Researcher: How does a binder cover exposed hydrophobic side chains when acidic groups, which are costly to strip of water, lie right beside them? That is the problem on this helical surface of a DUF4298 domain-containing protein from Burkholderiaceae.

The target: MRAVDILERAKTAARDHLEYARFVRESEMLHDNDAQDEQQKSAYDACWFELEIVNALALSEWESAGNPSDWAAAWNERYREDAEELIANLCEILRQKKQ

The starting minibinder: SPPRLRIRMFALRSVYERMSDAQQQELEDIADALRAEPGVEVQYRVADRKVVNVTPEETLAGFRAALREMRETGEVRDNGFVIVGDLDREDQ

The two are predicted to dock like this:
């Protein structure tokens, strides 16, 4: 996935658990042309791991609840704030330009 | 060249702090044992997320199950604490 697409998708990625899960899956592999160096790749991957931990925990709870079609209250109360923070951190890594 | 398996493992910090030193060492030993397997890449992290009611026993069980599967079959499946990456080489 290209960095410009990640930055655009990030604006709405935390609005519910399914959008977040899709964002995490699609952002795992940064396009080779967008990674500036090994340090940025490492920082991106480390941050992405944090997004995936929230994703795994949220999906596990959702599945244990029987896959309810309306899960907004649980998502907003327990996961959304962490997801938003981690998405912002991921985007900050992408916006950093090194000389 | 890509690994044949990419594994991410985690323990929540709040749970990790309730583990004994021996339990904490066992998590690291399991991650190291998996990392020693040919073509296996492992990232292990203690994560600072405060969400969910999870126990030390559940975390250890997840790590132990991954090691047992690797030794018995050469493969590992997702189990809540062990996340298997989506790689072209190992898609089922």
């Amino acid at each position: 996935m290209r960095a410009v697409d990640i930055l655009e998708r990030a604006k709405t990625a935390a609005r519910d658990h399914l959008e977040y899960a899709r964002f995490v899956r699609e952002s795992e592999m940064l396009h080779d042309n967008d990674a500036q160096d090994e340090q940025q790749k490492s920082a991106y991957d480390a941050c992405w791991f944090e997004l995936e931990i929230v994703n795994a925990l949220a999906l596990s709870e959702w599945e244990s609840a029987g896959n309810p079609s309306d899960w907004a209250a649980a998502w907003n109360e327990r996961y959304r704030e962490d997801a938003e923070e981690l998405i912002a951190n991921l985007c900050e890594i992408l916006r950093q330009k090194k000389q | 060249s890509p690994p044949r398996l990419r594994i991410r493992m985690f323990a929540l910090r709040s749970v990790y702090e309730r583990m004994s030193d021996a339990q904490q060492q066992e998590l690291e030993d399991i991650a190291d044992a998996l990392r020693a397997e040919p073509g296996v890449e492992v990232q292990y992290r203690v994560a600072d997320r405060k969400v969910v009611n999870v126990t030390p026993e559940e975390t250890l069980a997840g790590f132990r199950a991954a090691l047992r599967e690797m030794r018995e079959t050469g493969e590992v499946r997702d189990n809540g604490f062990v996340i298997v990456g989506d790689l072209d080489r190992e898609d089922q």

Modeller: The structures and outcomes here are a model's predictions, plausible but untested by experiment. The binder lays its strands across the target's F49, I53 and L57, with target acids E28, E50 and E52 nearby, while a loop reaches the target's D82 and E85. Each variant is compared with the working design, the best so far.

Researcher: What does R45->Y do, in the binder's second strand?

Modeller: It comes out behind in the prediction. Arginine forms a salt bridge with target E50, hydrogen-bonds to the backbone of A46, and rests against A46 and F49. Tyrosine offers a ring but no positive charge, and the variant has no reliable placement on the target.

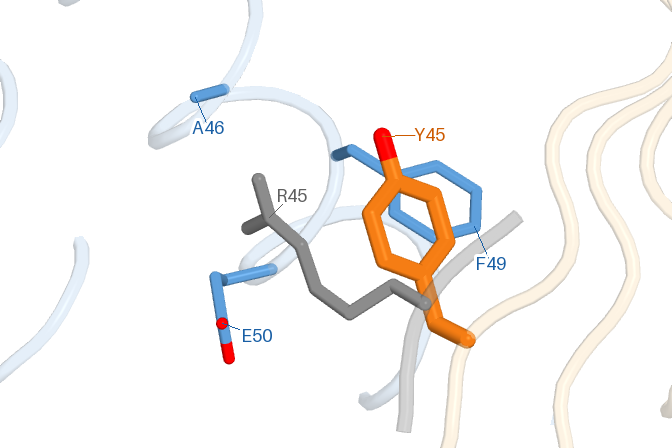
R45->Y near target A46, F49 and E50, with the old side chain gray, the new one orange and target residues blue. In every panel, a dashed line is a polar contact in that particular model; the discussion ignores those that don't recur across predictions.

Researcher: And Q24->R, in the second helix?

Modeller: The prediction is about level, so the working design stays. Neither side chain keeps in contact with the target, although binder F10 loses its contact with target F49.

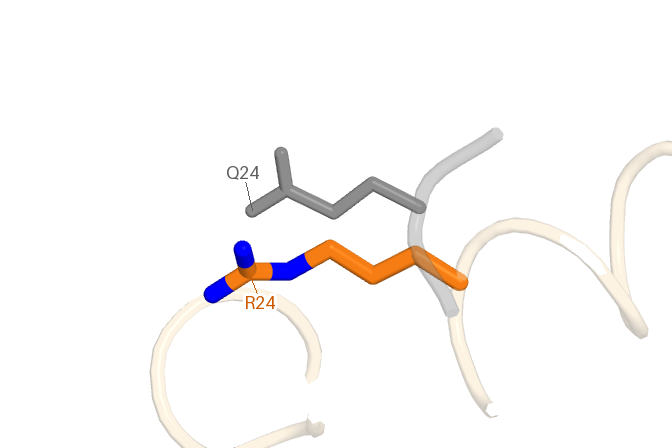
Q24->R, with no target residue close enough to draw.

Researcher: What about Q43->E, in the second strand?

Modeller: Another tie, and glutamine stays. Both side chains lie against target F49, so their similar shape may matter more than their charge.

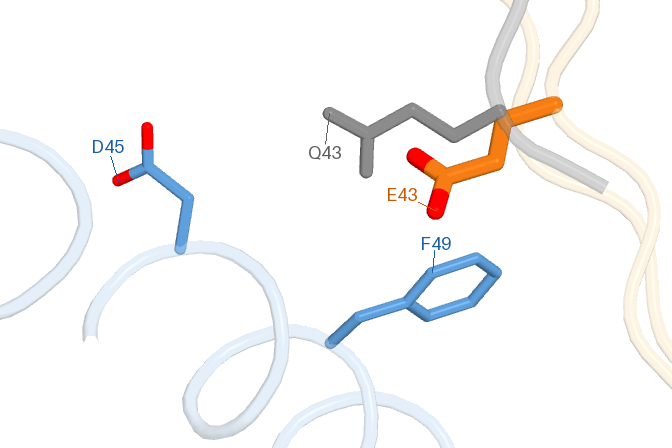
Q43->E near target D45 and F49.

Researcher: How does F10->V fare, in the first strand?

Modeller: It falls far behind. Phenylalanine spans the target's F49, I53 and L57, whereas with valine the model finds no convincing arrangement. Valine is hydrophobic too, but probably too short to cover that patch.

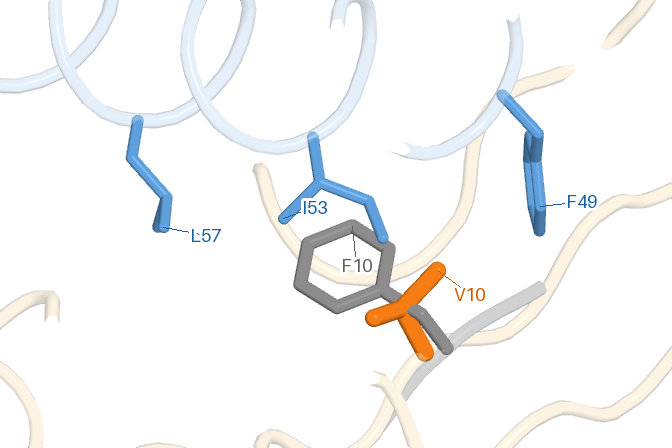
F10->V near target F49, I53 and L57.

Researcher: And A47->S, in the second strand?

Modeller: This variant comes out far ahead in the prediction and becomes the working design. Alanine only grazes target E50 and I53, while serine hydrogen-bonds to E50. The likely benefit is a polar partner for the carboxylate at little cost in space.

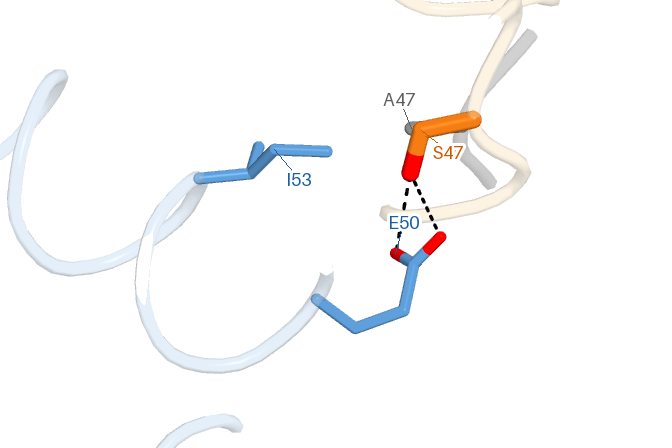
A47->S near target E50 and I53.

Researcher: What happens with L12->P, in the first strand?

Modeller: It lands far behind. Leucine's contact with target L57 disappears, the binder shifts, and its V51 leaves target Y79. Proline lacks a backbone amide hydrogen and fits strands poorly, which could explain why the disturbance spreads.

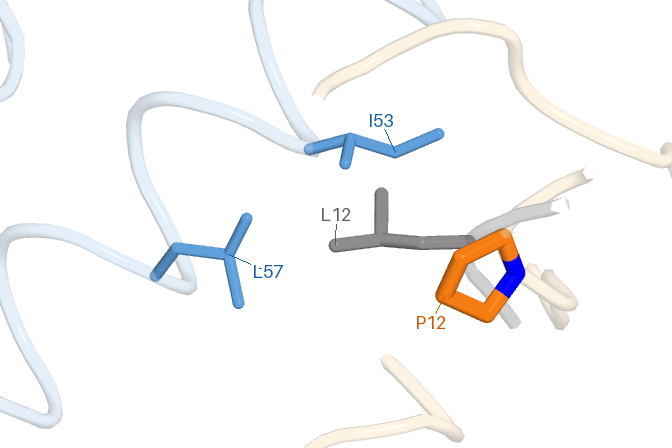
L12->P near target I53 and L57.

Researcher: And R8->L, on that same strand?

Modeller: The prediction puts it far behind. Arginine pairs with target E28 while lying against W48 and F49, and leucine retains only F49. This position seems to use both arginine's long stem and its charged tip.

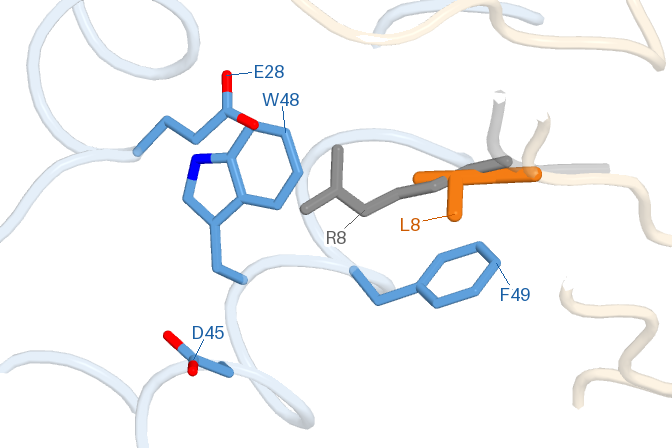
R8->L near target E28, D45, W48 and F49.

Researcher: What does S47->H do?

Modeller: It trails by a wide margin. Serine's hydrogen bond to target E50 gives way to an uncertain complex. Histidine can also donate hydrogen bonds, but its ring may not fit here.

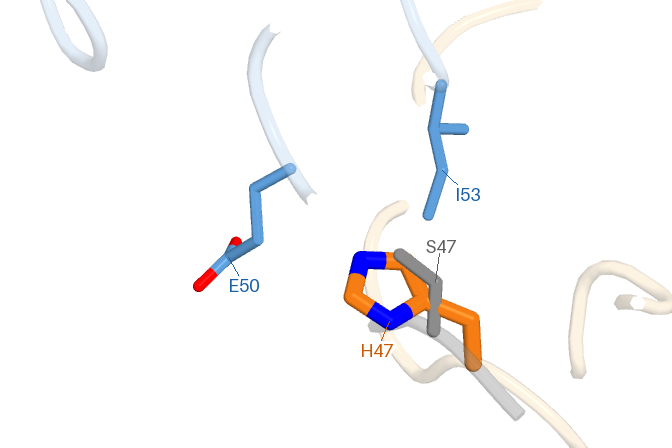
S47->H near target E50 and I53.

Researcher: How about R45->N?

Modeller: That comes out far behind, with no dependable docking. Asparagine is polar, but neutral and presumably too short to link target E50 and the A46 backbone as arginine does.

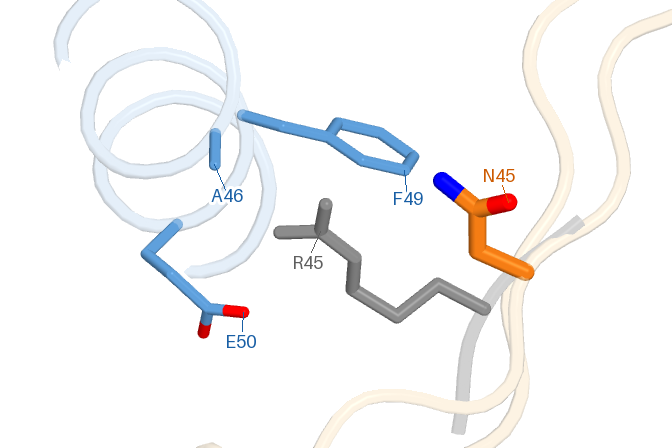
R45->N near target A46, F49 and E50.

Researcher: And R45->E?

Modeller: Far behind as well, and again the placement is unresolved. An acid replaces the salt-bridge partner of target E50, inviting repulsion. Since tyrosine and asparagine also lose, arginine's combination of charge and reach appears to matter.

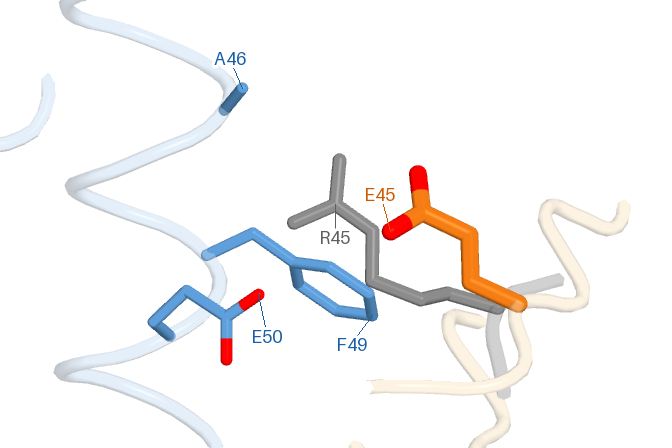
R45->E near target A46, F49 and E50.

Researcher: What about S47->E?

Modeller: The variant finishes far behind, and the model cannot place it with confidence. Charged glutamate cannot donate serine's hydrogen bond to target E50 and may repel that acid. Like histidine, it may also be too large.

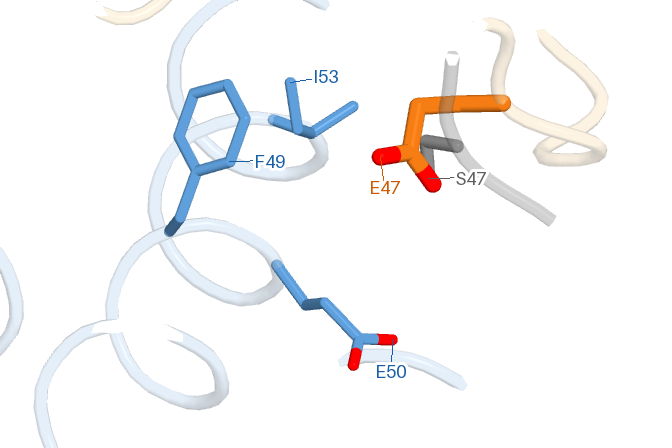
S47->E near target F49, E50 and I53.

Researcher: In the binder's loop, what does V52->G do?

Modeller: It comes out far ahead and joins S47 in the working design. Valine, which begins against target Y79, by now rests on target R78, while glycine only brushes Y79. Binder V51 gains contacts with target V54 and D82, and binder R49 loses a salt bridge to target E50. Glycine's backbone freedom may let the loop settle better, since its own contact explains little.

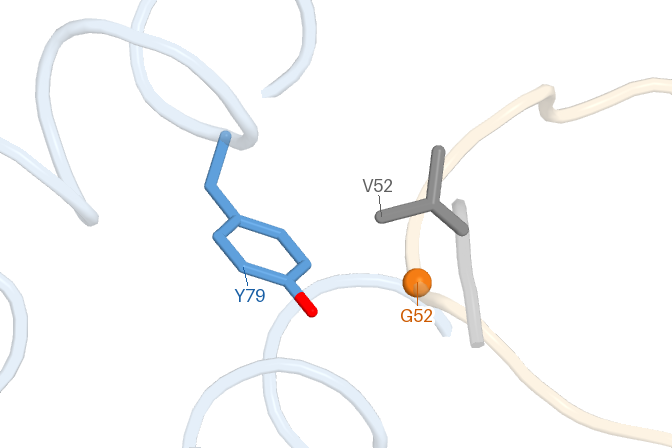
V52->G near target Y79, with the old binder laid onto the new pose.

Researcher: And F10->N, in the first strand?

Modeller: It drops far behind in the prediction. The ring covers target I53 and L57 in the working design, and asparagine yields no trustworthy pose. Together with valine's result, that suggests a need for a large nonpolar surface.

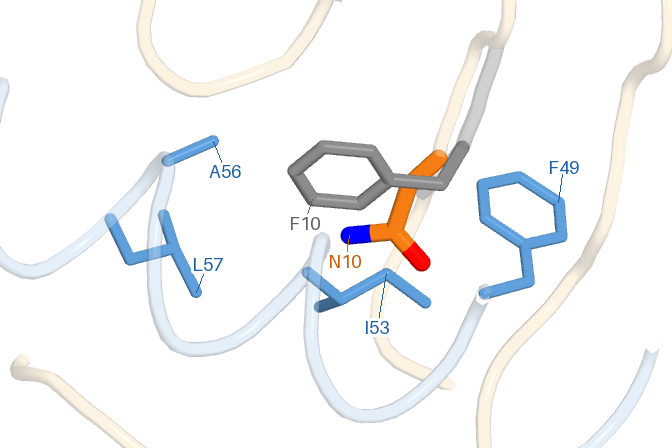
F10->N near target F49, I53, A56 and L57.

Researcher: How does R49->V fare, in the loop?

Modeller: It comes out behind. Arginine forms salt bridges with target D82 and E85 and touches V54 and L86. Valine instead sits against target E50, I53 and V54, while binder V51 loses its contact with V54. The new packing apparently cannot repay the lost charge pairs.

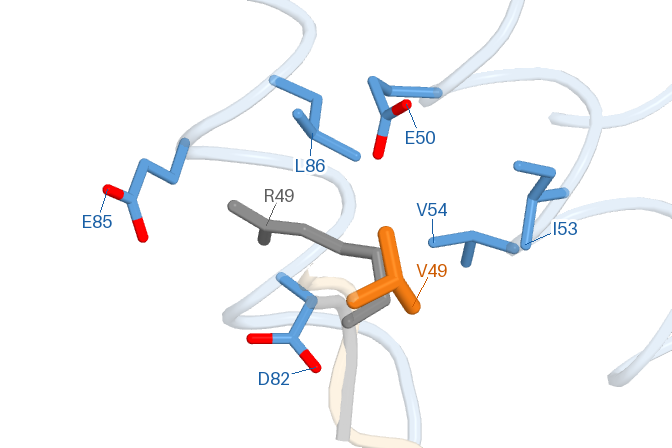
R49->V near target E50, I53, V54, D82, E85 and L86.

Researcher: What about I83->R, in the third strand?

Modeller: The prediction puts it ahead, and the mutation is carried forward. Isoleucine simply rests against target E52. Arginine keeps that contact, adds a salt bridge to it and reaches target A56. Binder F10 also gains target A56 and binder F81 meets target L57, though binder R49 and V51 both leave target V54. Giving E52 a countercharge plausibly drives the gain.

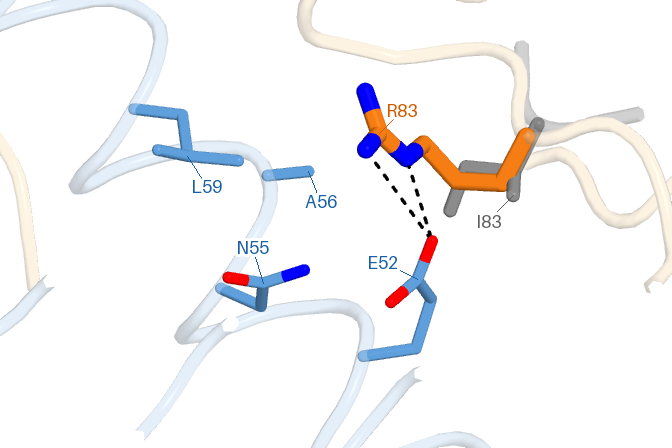
I83->R near target E52, N55, A56 and L59.

Researcher: And R83->Y?

Modeller: It ends up far behind. Tyrosine keeps target A56 but loses E52, and binder F81 comes away from target L57. Binder R49 and V51 regain target V54, which seems a poor exchange for the salt bridge.

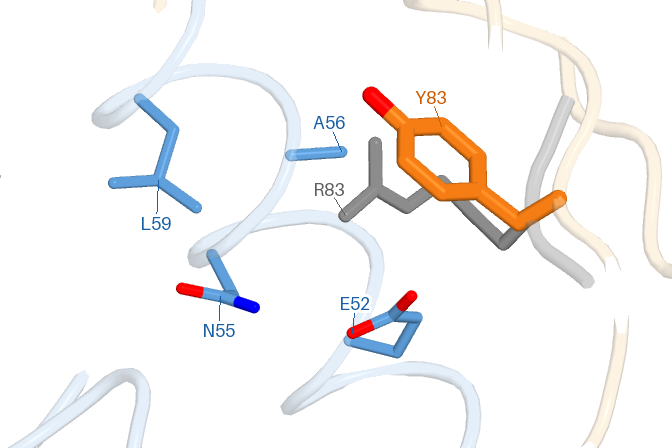
R83->Y near target E52, N55, A56 and L59.

Researcher: Which design is best overall?

Modeller: The one carrying A47->S, V52->G and I83->R. It comes out far ahead of the start in the prediction, with a confidently modelled interface.

Its sequence: SPPRLRIRMFALRSVYERMSDAQQQELEDIADALRAEPGVEVQYRVSDRKVGNVTPEETLAGFRAALREMRETGEVRDNGFVRVGDLDREDQ

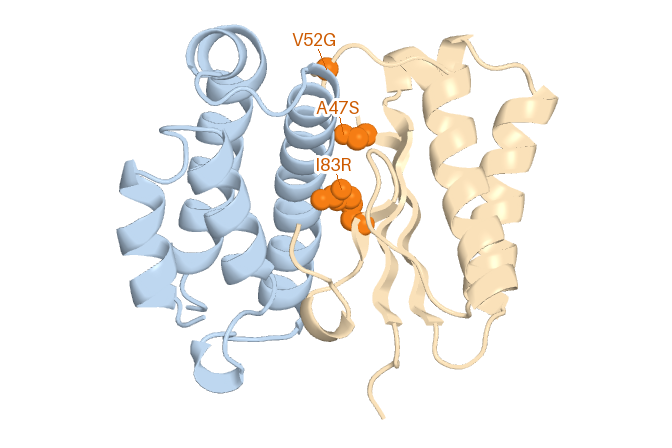
The whole final complex, with the target pale blue, the binder pale orange and the side chains that differ from the start as orange spheres.

Researcher: So what does this target want from a binder?

Modeller: The predictions favor a hydrophobic center surrounded by partners for the acids. In the center, binder F10 supplies a large ring over target F49, I53, A56 and L57, with binder L12 and F81 also covering L57. Around it, they favor long positive side chains: binder R8 for target E28, R45 for E50, R83 for E52, and R49 for D82 and E85. A small hydrogen-bond donor suits binder position 47, and glycine suits position 52, beside V51 where the loop meets target Y79 and D82.

They disfavor replacing those arginines, shrinking the ring at binder position 10, putting proline at 12, and adding bulk or negative charge at 47. An acid is tolerated at binder position 43, so charge is best judged locally: the places to avoid one are those facing a target carboxylate.